The target is a RelE/ParE family toxin from a type II toxin-antitoxin system in an unclassified Bifidobacterium. The site is a mostly helical surface with a little strand, mixing hydrophobic and charged side chains.

Target sequence: MKAKNRSGSYKVEILPSALRDVEQIVTYIAKSLENRSAALRYADNFYTTFEDLAQLPYSRPLYGAPGTLIHEYRRESVGNYEIFYWIEEAPRQVTVARVIYARRDISKQLK

The starting binder is a 113-residue nanobody: QVQLVESGGGLVQPGRSLRLSCAASGYLFGLLEIAWYRQAPGKQRELVASILLSGLTNYADSVKGRFTISRDNGKNTVYLQMNSLKPEDTAVYYCNVPRDNYWGQGTQVTVSS

Predicted complex (target, then binder):
């Protein structure tokens, strides 16, 4: 493969927008669906996934057409939700921008 | 890797207030459940309060209505506001990440006349 997995040692930054997305999802599950145990499992799954991105950030497909967005987004799934992030190789940083319910119009949620 | 540092303990009179702080390092701190435990002399550690990313909180019955846990993810800090302190609240207070079993070194709170 020409594109080898570039693994290990990436810093993960979670933007305030992504933290707010996760907070809203977990609160919705815990309070609106009255399912605290599922809310805790989702919170743990998001955490684990963000740790995995620190190790293997290039392992997921690109999202969107080139030049339509400010960043080159990649997507990763957790249950019914999708995580959108981009990679900056020079600083070895992964930036998580949004976490969106998979059936929404994602083009209106990203810049 | 998370490192936890508690502060804000001290000697206070019954009925007074203290605010404990747990400062953390680590890039994923904002996603972690953070808990406060306490250990009085001769007793086992007991959960006092915990907080999730969503602001979901849990409190021991003995502190409900008196203690409030909160977090400021911009400062990587979790707080325990302790009001109406009683001698029974005397303990070393520890901040803890339950997921990874990380503990701070503790801060002493003493409530006496």

Numbering is sequential along each chain rather than by an antibody scheme, and mutations are always in the binder. All structures and binding outcomes here are computed, with no experiments behind them.

## Mutant 1: S54V

Ser54 in CDR2 has no contacts to assign, because the starting nanobody has no reliable pose. The model's output for S54V is greatly improved binding, and this becomes the working design. Val54 only grazes target Glu23, too little to explain the gain; its β-branched side chain may help shape the loop.

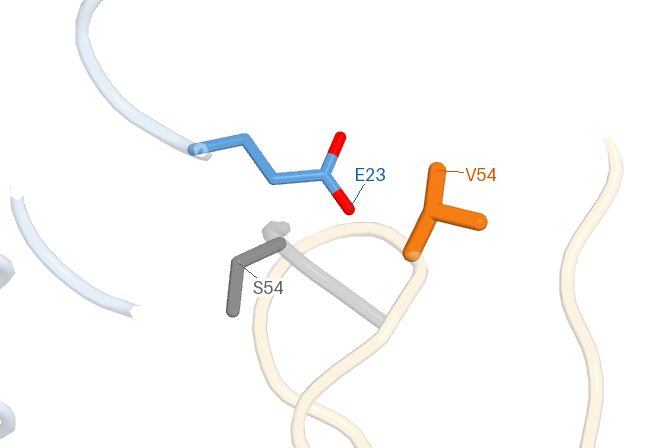
S54V by target Glu23, with the old binder laid onto the new pose (old side chain gray, new orange, target residues blue). Only one of the repeated predictions is pictured each time, with dashes for its possible hydrogen bonds; only those that persist from model to model count as bonds in the text.

## Mutant 2: V54L

V54L lengthens the valine that grazes target Glu23. Grafting it onto the working design is predicted to loosen its grip sharply. The pose becomes uncertain again, suggesting that position 54 needs valine's shape as well as its hydrophobicity.

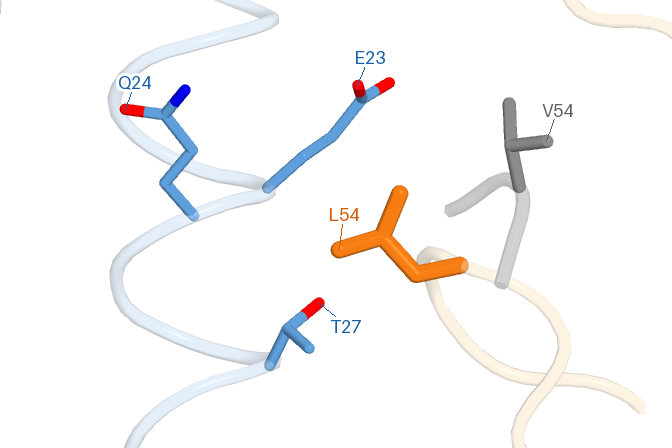
V54L with target Glu23, Gln24 and Thr27.

## Mutant 3: L56N

L56N replaces a CDR2 leucine lying against target Val26, Ala30 and Lys31. Predicted affinity falls far below the working design's. No dependable pose remains, perhaps because a polar amide covers that largely nonpolar patch poorly.

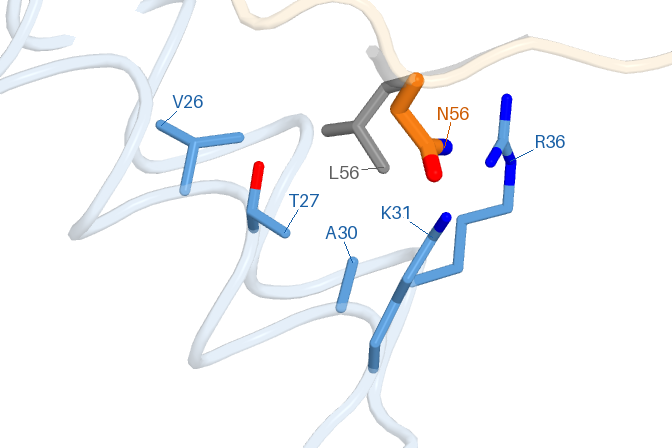
L56N laid onto the earlier pose, with target Val26, Ala30 and Lys31.

## Mutant 4: L56H, T57E

L56H changes the same leucine, while T57E replaces a threonine that brushes target Arg36. The model returns severely impaired binding. His56 only skims target Thr27, Ala30, Lys31 and Arg36, and Glu57 finds no steady partner despite its negative charge. Lost leucine packing is a plausible cause, though either mutation could contribute.

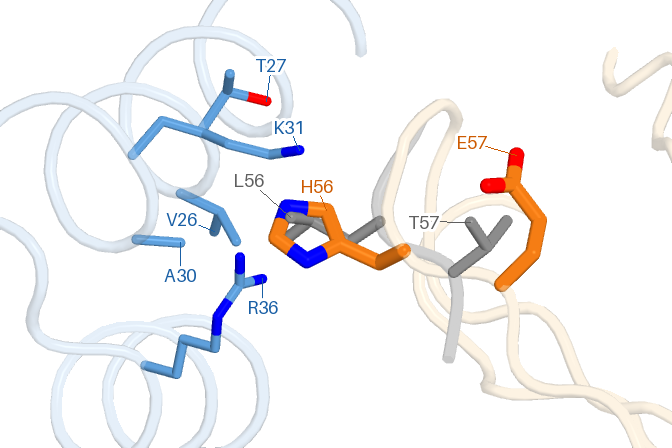
L56H and T57E with target Val26, Thr27, Ala30, Lys31 and Arg36.

## Mutant 5: S50I, V54F

S50I and V54F enlarge CDR2 residues that lightly touch target Arg36 and Glu23, respectively. Together they greatly loosen the predicted grip. There is no trustworthy pose to inspect, but the result fits the idea that position 54 tolerates little bulk.

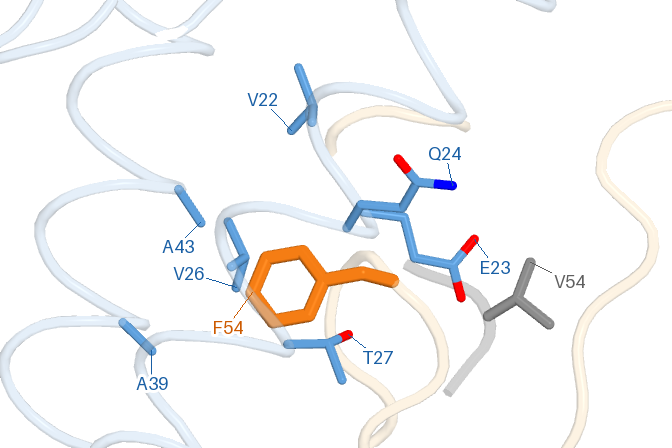
V54F laid onto the earlier pose, with target Val22, Glu23, Val26 and Thr27.

## Mutant 6: V54H, L56V, R99I

V54H and L56V alter the CDR2 residues by target Glu23 and Val26. R99I removes a CDR3 arginine that forms salt bridges with target Asp44 and Glu51, rests on Tyr47 and hydrogen-bonds to Thr48. Computed affinity is greatly diminished. The binder cannot be placed reliably. Isoleucine cannot supply arginine's polar contacts, but the CDR2 mutations may matter as much.

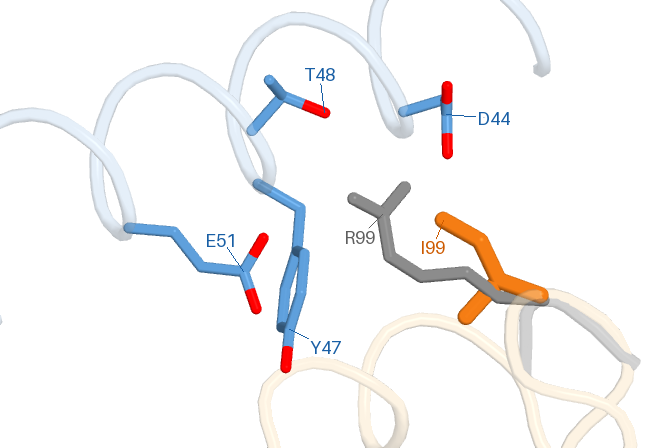
R99I laid onto the earlier pose, with target Asp44, Tyr47, Thr48 and Glu51.

## Mutant 7: L31V, V54E, L56F

L31V shortens a CDR1 leucine nestled against target Leu19, Val22, Tyr47 and Phe50. V54E puts an acid by target Glu23, and L56F enlarges the leucine on target Val26, Ala30 and Lys31. Modelled binding is much worse. Val31 only brushes target Leu19 and Ala43, Glu54 has no lasting contact, and Phe56 keeps just target Ala30. Thinner packing in both loops, perhaps with charge repulsion, could account for it.

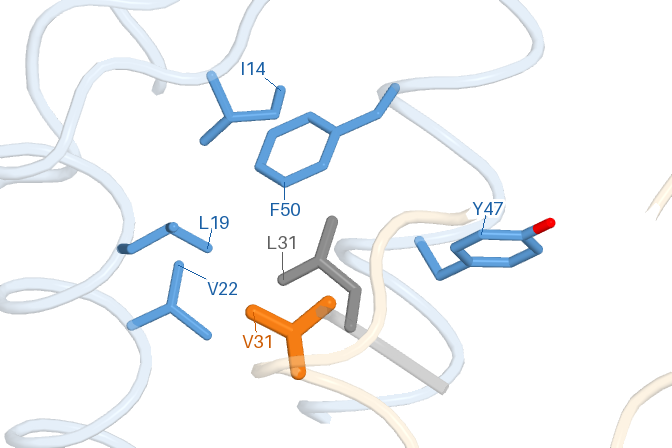
L31V with target Ile14, Leu19, Val22, Tyr47 and Phe50.

## Mutant 8: G30S, L53Y

G30S replaces a CDR1 glycine that grazes target Leu19, and L53Y a CDR2 leucine resting on target Glu23 and Val26. Adding the pair tightens the predicted grip, so both join the working design. Ser30 now sits against Leu19, while Tyr53 spreads over target Val22, Glu23, Val26 and Ala43. That wider coverage seems to outweigh binder Leu28 and Leu52 losing their packing on target Phe50 and Ala43, respectively, though neither mutation can be credited alone.

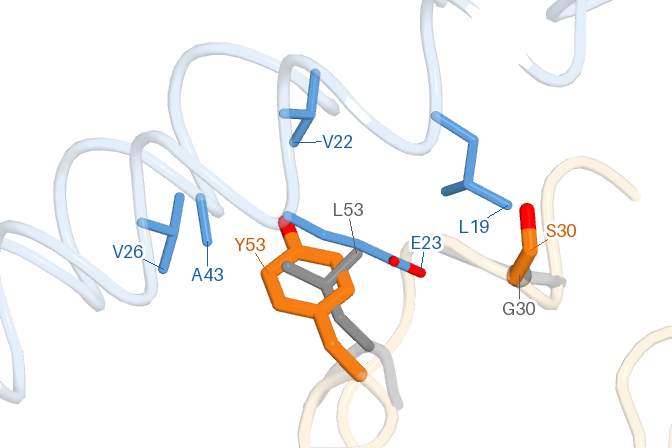
L53Y and G30S with target Leu19, Val22, Glu23, Val26 and Ala43.

## Mutant 9: L28I, G55S, N58D

L28I reshapes a CDR1 leucine on target Ile14 and Tyr47. In CDR2, G55S replaces a glycine with a backbone hydrogen bond to target Lys31, and N58D an asparagine just reaching target Arg36. Predicted affinity improves, and all three are carried forward.

Ile28 contacts target Val12, Ile14, Tyr47, Phe50 and Glu51, with a backbone hydrogen bond to Tyr47. Ser55 makes backbone and side-chain hydrogen bonds to target Glu23, and Asp58 forms a salt bridge with Arg36. Elsewhere, binder Val54 gains packing on target Leu19, binder Leu56 trades target Ala30 for a backbone bond to Glu23, and binder Tyr27 lets go of target Val12. Better hydrophobic fit and new polar pairings probably share the credit.

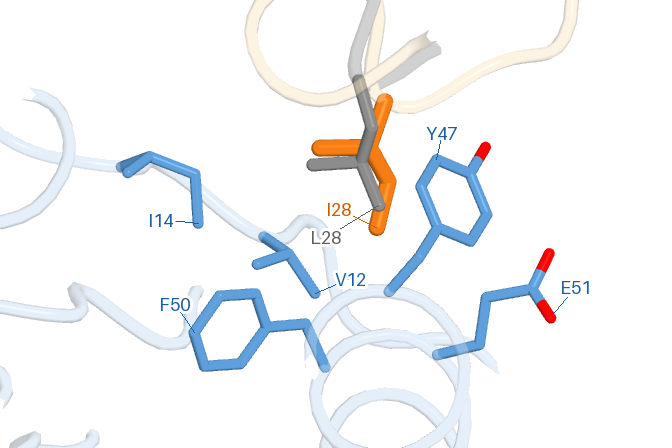
L28I with target Val12, Ile14, Tyr47, Phe50 and Glu51.

## Mutant 10: Y27V, L32G, R99I

Y27V and L32G shrink CDR1 residues that respectively brush and press against target Tyr47, and R99I removes the arginine bridging target Asp44 and Glu51. The model reports heavily impaired binding. Val27 reaches target Val12, but Gly32 hardly meets Tyr47, and Ile99 lies on Asp44 and Tyr47 without salt bridges. Binder Asp100 gains a hydrogen bond to Tyr47 but sits close to Glu51, so poor charge matching likely contributes.

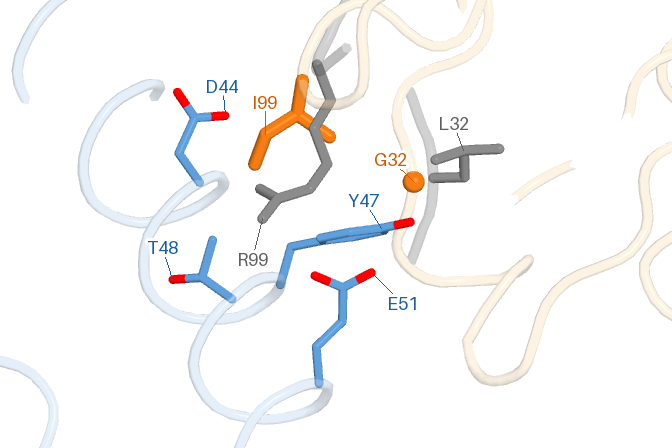
R99I and L32G with target Asp44, Tyr47, Thr48 and Glu51.

## Mutant 11: S30N, S55Y, R99F

S30N changes a serine now only skimming target Ile14 and Leu19, S55Y the serine bonded to target Glu23, and R99F the bridging arginine. These loosen the working design's modelled grip considerably. Asn30 grazes Leu19, Tyr55 lies on Glu23 without the side-chain hydrogen bond, and Phe99 rests on target Asp44 and Tyr47. Aromatic packing seems a poor substitute for the lost polar contacts.

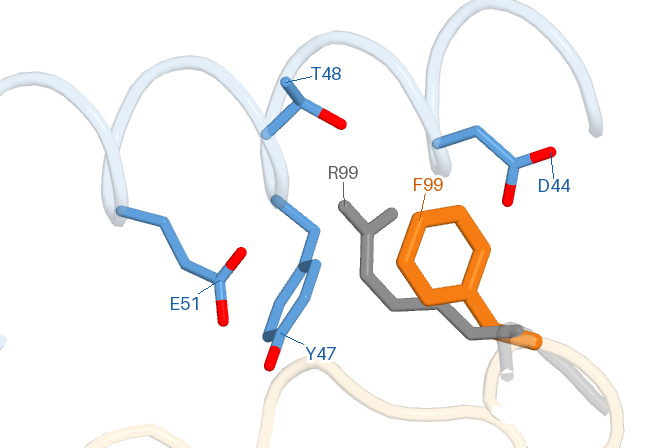
R99F with target Asp44, Tyr47, Thr48 and Glu51.

## Mutant 12: L32Y, R99N

L32Y swaps the leucine on target Tyr47 for an aromatic, and R99N shortens and neutralizes the arginine spanning target Asp44 and Glu51. Expected affinity drops steeply. Tyr32 keeps the packing and adds a hydrogen bond to Tyr47, but Asn99 has no steady target contact and binder Ile28 loses its backbone bond. Those losses probably outweigh the gain.

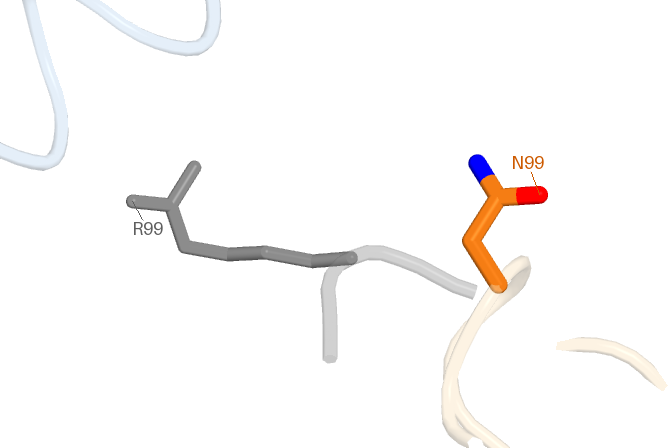
R99N with the old binder laid onto the new pose and no target residue near enough to draw.

## Mutant 13: E33Y

E33Y replaces a CDR1 glutamate with no stable target contact. The model gives essentially unaltered binding, so the working design keeps Glu33. Tyr33 hydrogen-bonds to target Arg36 and leans on Leu40, while hydrogen bonds from binder Leu56 to target Glu23 and from binder Arg99 to the target's Asp44 backbone disappear. The changes may simply cancel.

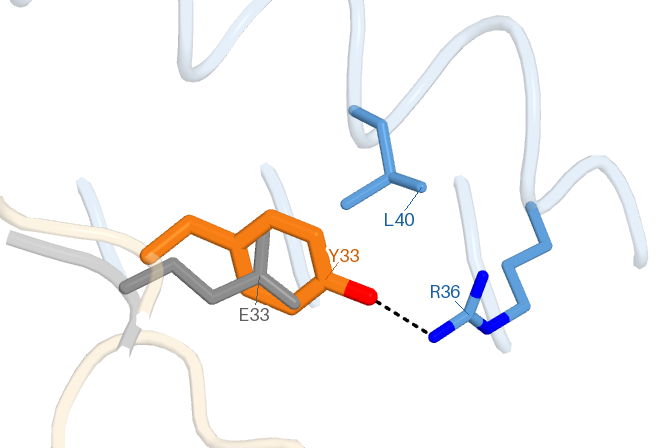
E33Y with target Arg36 and Leu40.

## Mutant 14: S30I, L52F

S30I enlarges the serine skimming target Ile14 and Leu19, and L52F a CDR2 leucine in light contact with target Glu23, Val26, Leu40 and Ala43. Grafting them in greatly weakens the predicted grip. Ile30 settles on Leu19 and Phe52 on Leu40 and Ala43. However, binder Ile28 loses its backbone bond to target Tyr47 and its packing on Glu51, and binder Leu31 leaves Ile14. The added bulk may unseat CDR1.

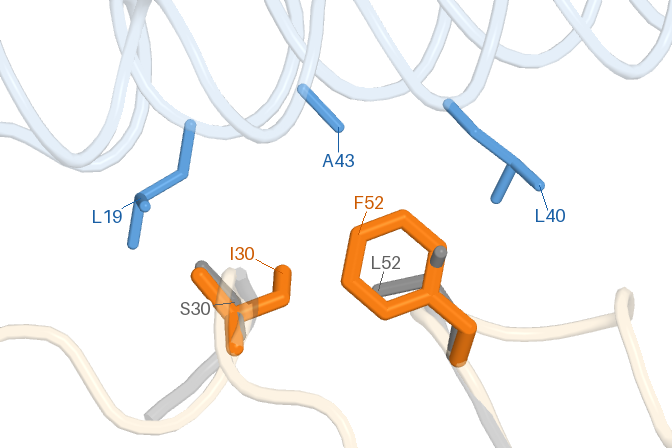
L52F and S30I with target Leu19, Leu40 and Ala43, the old binder laid onto the new pose.

## Mutant 15: R99Q

R99Q changes only the arginine engaging target Asp44, Tyr47, Thr48 and Glu51. Predicted affinity is diminished relative to the working design. Gln99 just brushes Asp44. Since glutamine can still donate hydrogen bonds, arginine's charge and reach appear to be what counts, consistent with the mutants carrying isoleucine, phenylalanine or asparagine here.

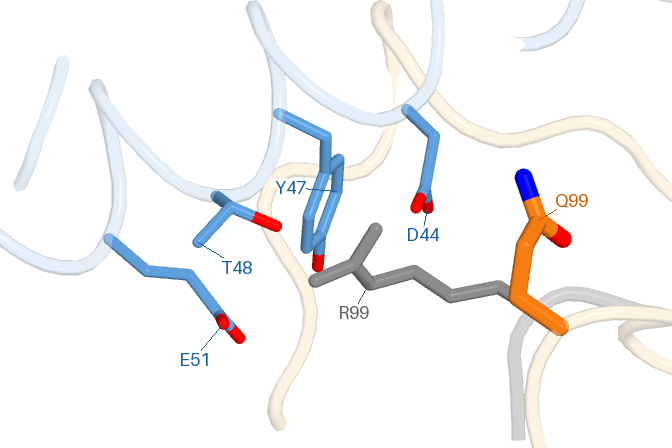
R99Q with target Asp44, Tyr47, Thr48 and Glu51.

## Mutant 16: Y53S

Y53S removes the ring now covering target Leu19, Val22, Glu23 and Val26. The model's output is impaired binding. Ser53 holds no steady contact, binder Val54 loses its packing on Leu19, and binder Leu56 loses its backbone bond to Glu23. The tyrosine probably both covers this helix and positions its neighbors.

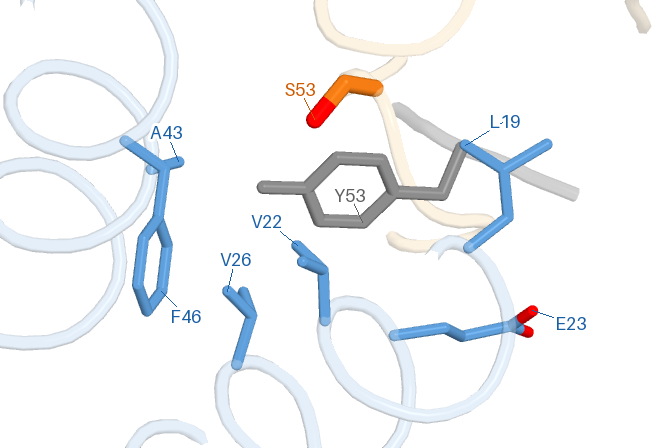
Y53S with target Leu19, Val22, Glu23 and Val26.

## Mutant 17: L31I, L32M, S55N

L31I alters the leucine on target Ile14, Tyr47 and Phe50, L32M the leucine on Tyr47, and S55N the serine bonded to target Glu23. The combination loosens the computed grip markedly. Met32 and Asn55 preserve their predecessors' contacts, but Ile31 loses Ile14. Binder Tyr53 and Val54 also slip off target Leu19, and binder Ile28 loses its backbone bond. Even conservative swaps may add up to a poorer fit across both loops.

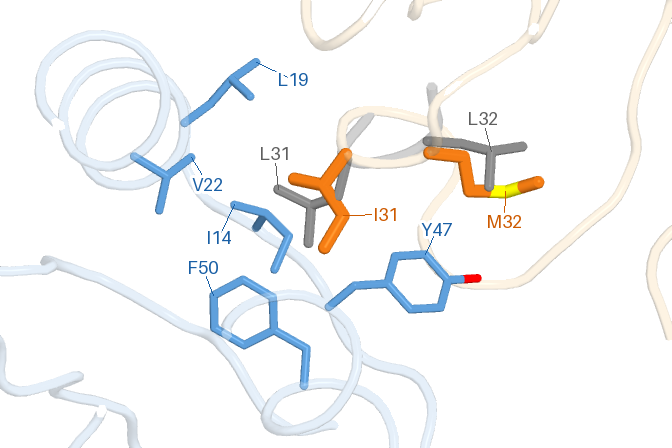
L31I and L32M with target Ile14, Leu19, Val22, Tyr47 and Phe50.

## Mutant 18: I28N

I28N puts an amide in place of the isoleucine against target Val12, Ile14, Tyr47, Phe50 and Glu51. Predicted affinity declines. Asn28 makes no persistent contact, and binder Val54, Leu56 and Arg99 lose interactions too, suggesting that a hydrophobic anchor here steadies the wider interface.

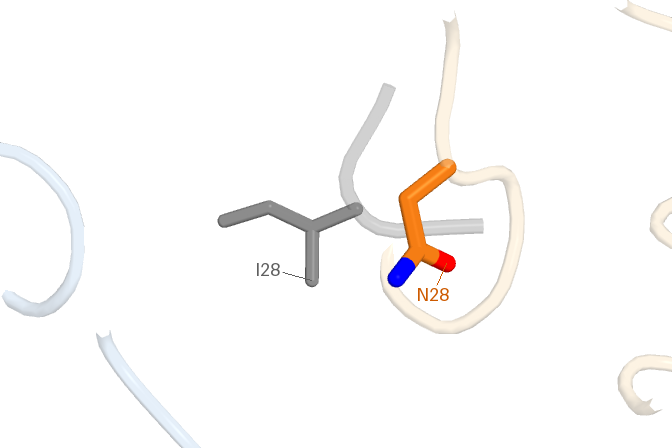
I28N with the old binder laid onto the new pose and no target residue within drawing range.

## What the predictions favor

The best design overall is mutant 9, carrying L28I, G30S, L53Y, S54V, G55S and N58D. It has a confidently modelled interface and is predicted to bind far better than the start.

Final sequence: QVQLVESGGGLVQPGRSLRLSCAASGYIFSLLEIAWYRQAPGKQRELVASILYVSLTDYADSVKGRFTISRDNGKNTVYLQMNSLKPEDTAVYYCNVPRDNYWGQGTQVTVSS

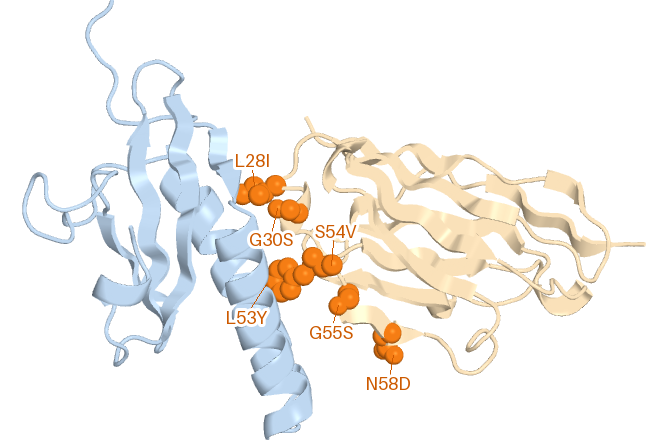
The final complex, with the target pale blue, the binder pale orange and side chains that differ from the start as orange spheres.

The predictions favor aliphatic CDR1 side chains, Ile28, Leu31 and Leu32, over the target patch formed by Val12, Ile14, Tyr47 and Phe50. In CDR2, they favor an aromatic at 53 and a compact valine at 54 against the target helix from Leu19 to Val26, with leucine retained at 56. The preferred polar partners are binder Ser55 for target Glu23, binder Asp58 for target Arg36, and the long, positive binder Arg99 between target Asp44 and Glu51. Single mutations support the choices at 28, 53, 54, 56 and 99, while the rest were tested only in combination.

The changes to avoid, going by the models, are neutralizing Arg99, putting small polar residues at 28, 53 or 56, enlarging Val54, and adding bulk at 30 and 52 together. A new local contact is unlikely to help if it costs the existing anchors their fit.